The starting design is an 86-residue helical minibinder set against a DUF3052 family protein from Arcanobacterium. Both the structures and the effects described here come from computation, and none has been confirmed by experiment.

Target sequence: MSGESTGIKAEFKQGYIVQEFGYDDDIDFQFRDSIQEITGENLEDEDYRGIADVVLAWWRSDDGDVEDLADYLMDGAASLESGSGSIFLVVPDRESPYQVAAADIDEAAKLAGQSVTTTFSLHSGWTAFHITARGF

Starting binder sequence: NEEIELLERLSEELGPEARARFREGLREFREFLRETEERFGSTENMNEEELAEYRRNRRRLLRRNPEVRTLYRRIVEYRERRRRQQ

The binder lies on a largely acidic surface, using its third and fourth helices. From helix 3, R55, R56, R58 and R59 form salt bridges with aspartates in the target's D24–D26 loop and at D62 and D63, while A52 rests on target Y98. From helix 4, R69 and T70 meet the target's D45–D47 loop, and R73 pairs with target E20. Further along, binder V76, E77, E80 and R84 cover the target's Y23 and F29, with E77 also pairing with target R32 and R84 with target D33. Each mutant is made from the running best and compared with it, beginning with this design.

Introduced into the binder, R59K gives a predicted affinity that is severely compromised. R59, on helix 3, bridges target D24, D26, D62 and D63, and lies against D24 and the like-charged target R60. With lysine there, the complex can no longer be modelled with confidence. Since the charge is unchanged, the likely loss is arginine's broad guanidinium group, which can hydrogen-bond to carboxylates in several directions at once.

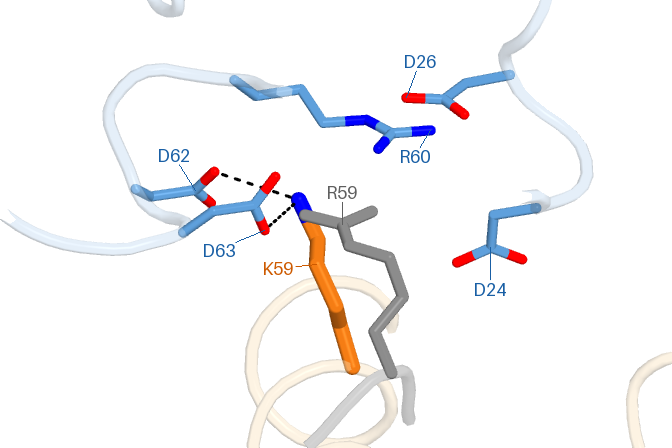
R59K beside target D24, D26, R60, D62 and D63, with the old side chain in gray, the new one in orange and the target's residues in blue. Only one of the repeated predictions is pictured each time, with dashes for its possible hydrogen bonds; the description keeps to bonds found in a majority of the models.

The E80G variant is expected to bind the target less tightly than the running best. E80, on helix 4, leans against the ring of target F29, whereas glycine makes no lasting contact. Removing the side chain uncovers that part of the ring, and glycine's flexibility may also loosen the helix.

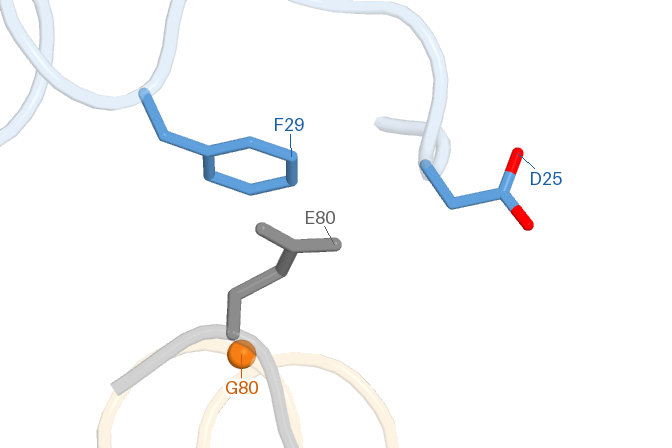
E80G, shown with target D25 and F29.

What the E80Q variant is predicted to do to binding is essentially nothing. Glutamine has nearly the shape of glutamate and sits on target F29 just as it did. Read alongside the glycine mutant, this suggests that the body of the side chain matters and the negative charge is dispensable. The running best keeps E80.

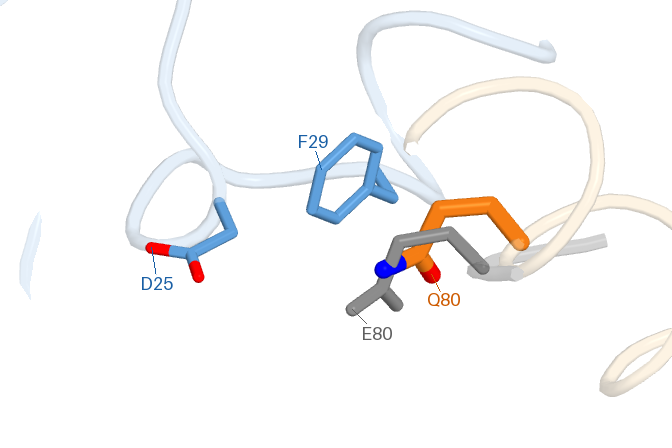
E80Q, shown with target D25 and F29.

For this binder, R73L hinders predicted binding. R73, on helix 4, forms a salt bridge with target E20 and lies along E20, Y23 and D45, although it also comes close to the positive target R32. Leucine keeps only the contact with Y23. Relief from R32 apparently does not make up for losing the reach and charge that suit the surrounding acids.

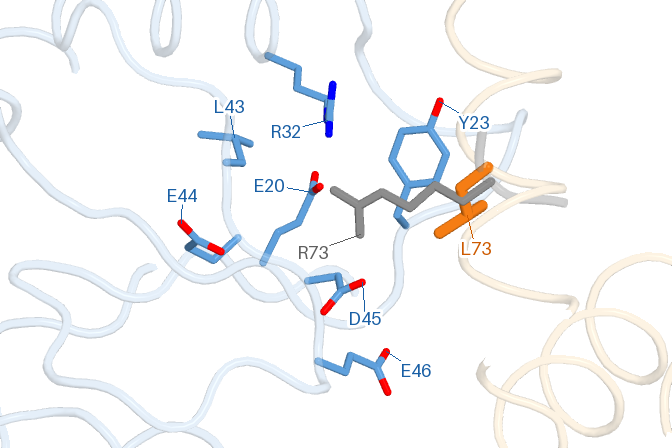
R73L among target E20, Y23, R32 and L43 through E46.

For the R56E variant, the computed binding affinity declines. R56, on helix 3, rests against target D62 and forms a salt bridge with it. Glutamate still touches D62 but puts one negative charge beside another, and that switch from attraction to repulsion is the probable cause. At the far end of the interface, binder R84 also slips off target F29.

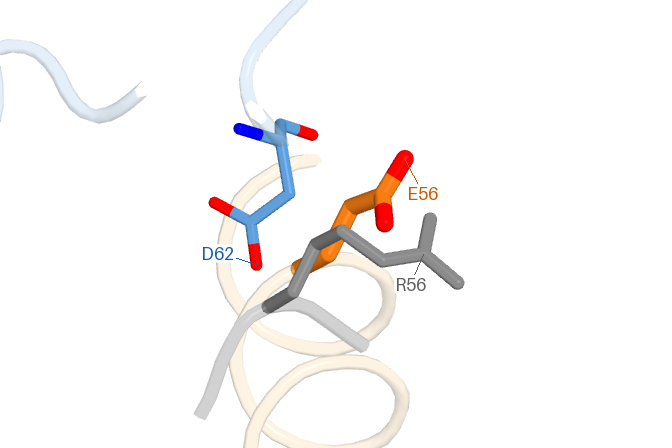
R56E next to target D62.

Placed in the binder, R55Y gives a modelled affinity that is far weaker. R55, on helix 3, pairs with target D25 and lies against D26, and the tyrosine mutant yields no trustworthy arrangement of the two proteins. A rigid, neutral ring is plausibly a poor substitute for a flexible, positive side chain beside a loop of consecutive aspartates.

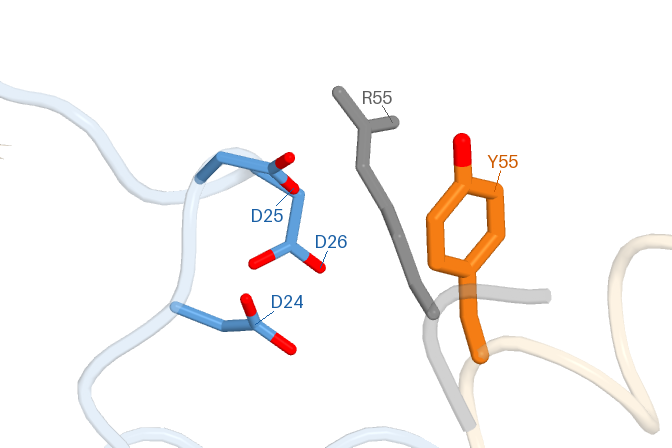
R55Y by the target loop of D24, D25 and D26.

The R58Y variant should, by prediction, bind the target much less tightly than the running best. R58, on helix 3, bridges target D24 and D25, while the tyrosine finds no stable partner and the binder settles in a different position. Binder R55 loses target D25 and D26, and binder A52 leaves target Y98. New contacts appear, from binder R63 to the backbone of target D63 and from binder Y72 to target D24, but they do not compensate. R58 seems to help fix where the whole helix lies.

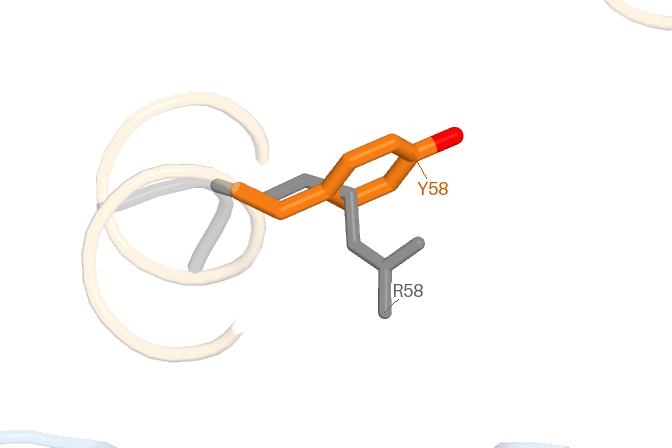
R58Y, with the old binder laid onto the new pose and no target residue close enough to be drawn.

In the prediction, V76E does essentially nothing to binding relative to the running best. V76, on helix 4, sits against target Y23, and glutamate only grazes that ring. The weaker contact and added charge carry no clear cost, which suggests that the valine's packing contributes little. V76 stays.

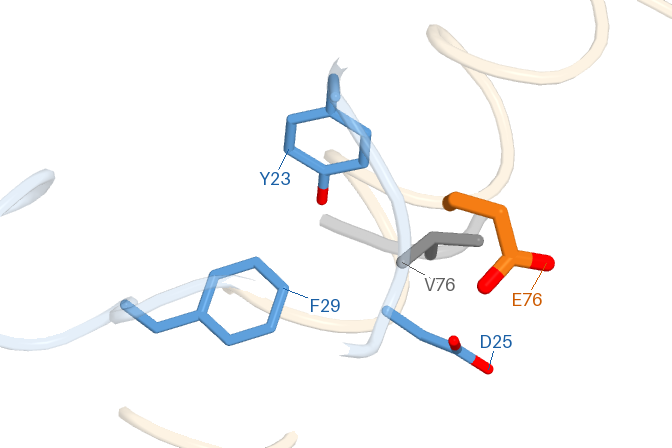
V76E, shown with target Y23, D25 and F29.

For this binder, R63A greatly helps predicted binding. R63, on helix 3, only brushes target D63, and alanine has no persistent contact with the target. Binder R59 also gives up its salt bridge with target D62, so the contacts do not explain the gain. Alanine favors helices, and removing a positive charge one turn from R59 may ease repulsion within this arginine-rich stretch, but both ideas are conjecture. R63A is carried forward as the new running best.

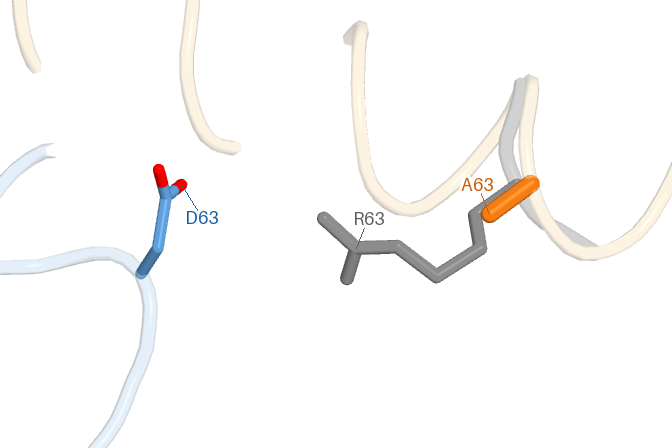
R63A near target D63.

For the R84Y variant, the predicted affinity falls. In the running best, R84, near the end of helix 4, forms a salt bridge with target D33. Tyrosine lies against target Q30 instead. A neutral contact on this target helix appears to be worth less than the charge pair it replaces.

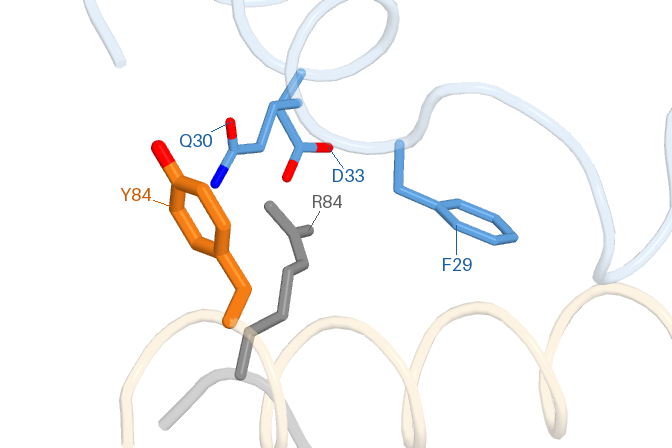
R84Y beside target F29, Q30 and D33.

Introduced into the running best, E80R gives a computed affinity that is compromised. Arginine keeps the contact with target F29 and adds a salt bridge with target D33. Binder T70 gains a hydrogen bond to target D45, and binder E77 trades its backbone hydrogen bond with target Y23 for a different one to the same residue. These contacts do not account for the decline. One possibility is that R80 crowds binder R84, which already pairs with D33. Across the mutants at position 80, a medium-length side chain without positive charge fares best.

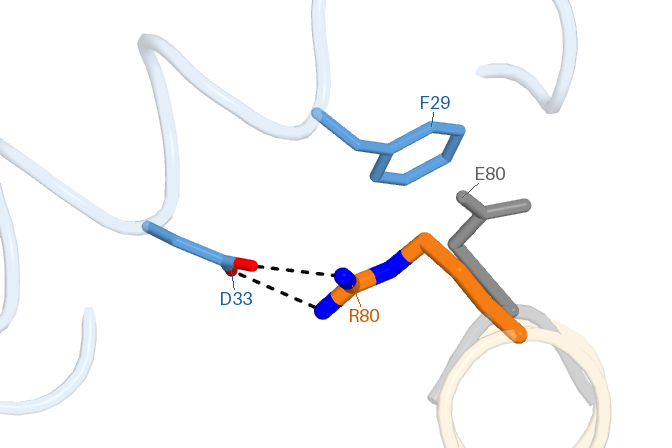
E80R beside target F29 and D33.

The R73K variant is expected to bind the target about as well as the running best. Here R73 bridges target E20 and E46 and lies against Y23 and D45. Lysine keeps the E20 salt bridge, the Y23 contact and the proximity to target R32, but lets go of D45 and E46, while binder R59 loses its bridge to target D26. Given the decline with leucine, position 73 seems to need a long, positive side chain, and either lysine or arginine serves. R73 is retained.

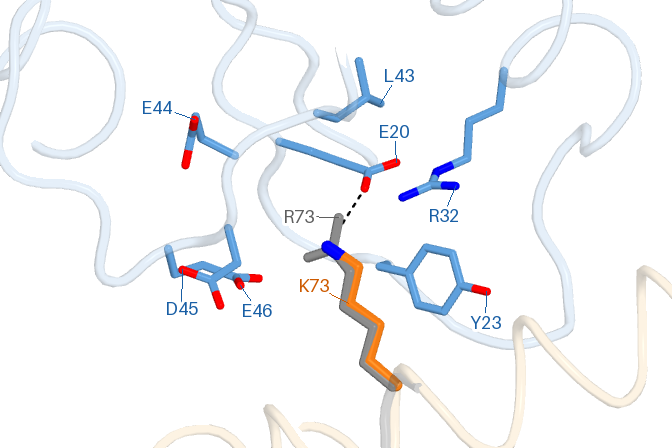
R73K among target E20, Y23, R32 and L43 through E46.

What the A52E variant does to modelled binding is reduce it sharply. A52, on helix 3, rests on target Y98. Glutamate keeps that contact but brings its carboxylate close to target D26 and D62. Binder R59 regains its salt bridge with D62, while binder E77 ends up near the like-charged target E20. Repulsion from the aspartates is the likeliest cause of the loss, though the extra bulk may contribute.

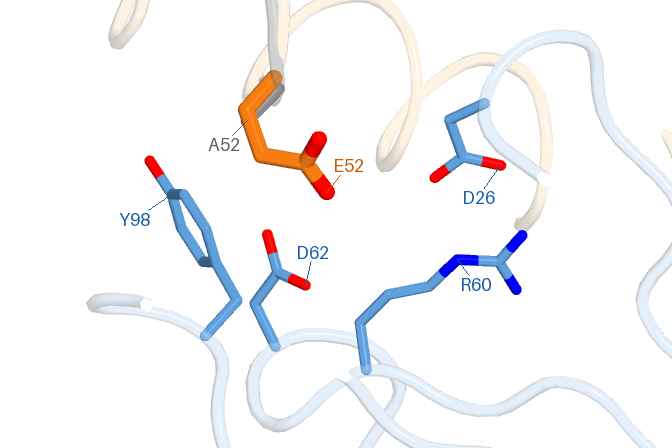
A52E, shown with target D26, R60, D62 and Y98.

For this binder, E48S is predicted to be binding-neutral. E48, early in helix 3, just skims target P97 and Y98, and serine keeps only a faint touch on Y98. Neither its length nor its charge seems to count for much at this rim of the interface. The running best keeps E48.

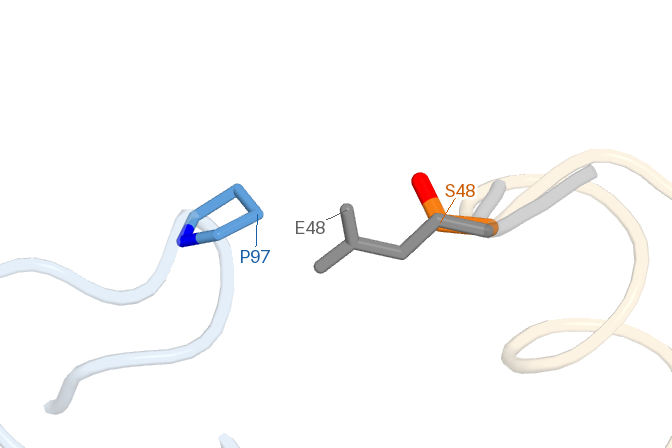
E48S near target P97.

For the R69K variant, the predicted binding affinity improves. R69, on helix 4, lies against target E46 and bridges E46 and D47. Lysine lies against D45 instead and forms salt bridges with D45, E46 and D47. Elsewhere, binder R59 loses its bridge to target D26, R73 leaves target D45, and E77 loses its backbone hydrogen bond with target Y23. The compact ammonium group may fit the middle of this acidic loop well enough to outweigh those losses. R69K joins R63A in the running best.

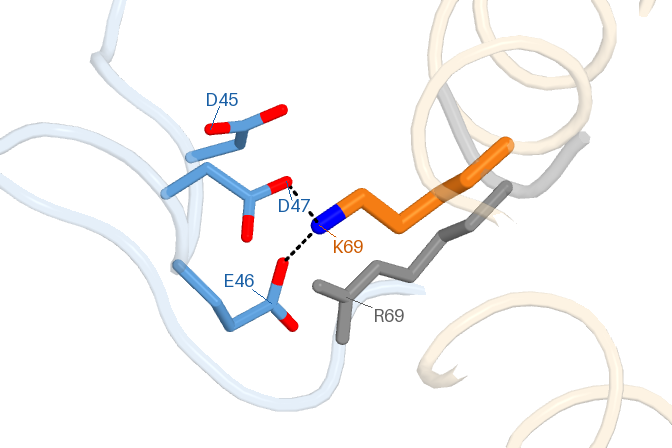
R69K at the target loop of D45, E46 and D47.

Introduced into the binder, R58F gives a predicted affinity that is heavily compromised. Phenylalanine cannot replace the salt bridges from R58 to target D24 and D25, and the complex has no reliable modelled pose. With tyrosine also faring badly, an uncharged ring looks unsuited to this site whether or not it carries a hydroxyl. R58 stays.

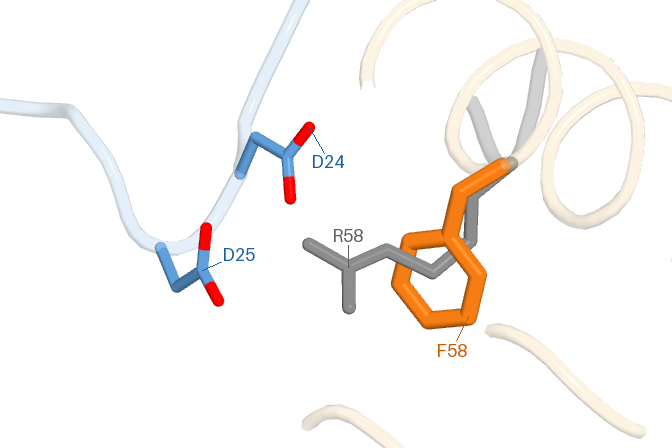
R58F with target D24 and D25, the variant laid onto the earlier design's pose.

The best design overall carries R63A and R69K. Its interface is modelled with confidence, and it is predicted to bind far better than the starting design.

Final binder sequence: NEEIELLERLSEELGPEARARFREGLREFREFLRETEERFGSTENMNEEELAEYRRNRRRLLARNPEVKTLYRRIVEYRERRRRQQ

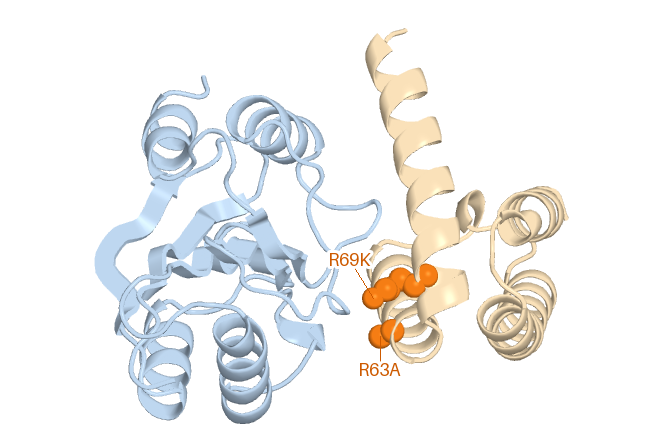
The whole final complex, with the target in pale blue, the binder in pale orange and the side chains that differ from the start as orange spheres.

The predictions favor a binder that meets this target's acidic patches with well-placed positive side chains. The core is on helix 3, where R55, R58 and R59 hold the target's D24–D26 loop and D63, supported by R56 on target D62. Aromatic rings at 55 or 58, lysine at 59, and glutamate at 52 or 56 are all disfavored. Alanine suits position 52 against target Y98 and is much preferred to arginine at 63, where the side chain hardly reaches the target.

On helix 4, the predictions favor lysine at 69 for the target's D45–D47 loop, arginine or lysine over leucine at 73 beside target Y23 and its neighboring acids, and arginine over tyrosine at 84 for target D33. Position 80 does best covering target F29 with glutamate or glutamine, and worse with glycine or arginine. Positions 48 and 76 tolerate the substitutions tried. Adding positive charge is not favored in itself, and the choice between arginine and lysine has to be made site by site.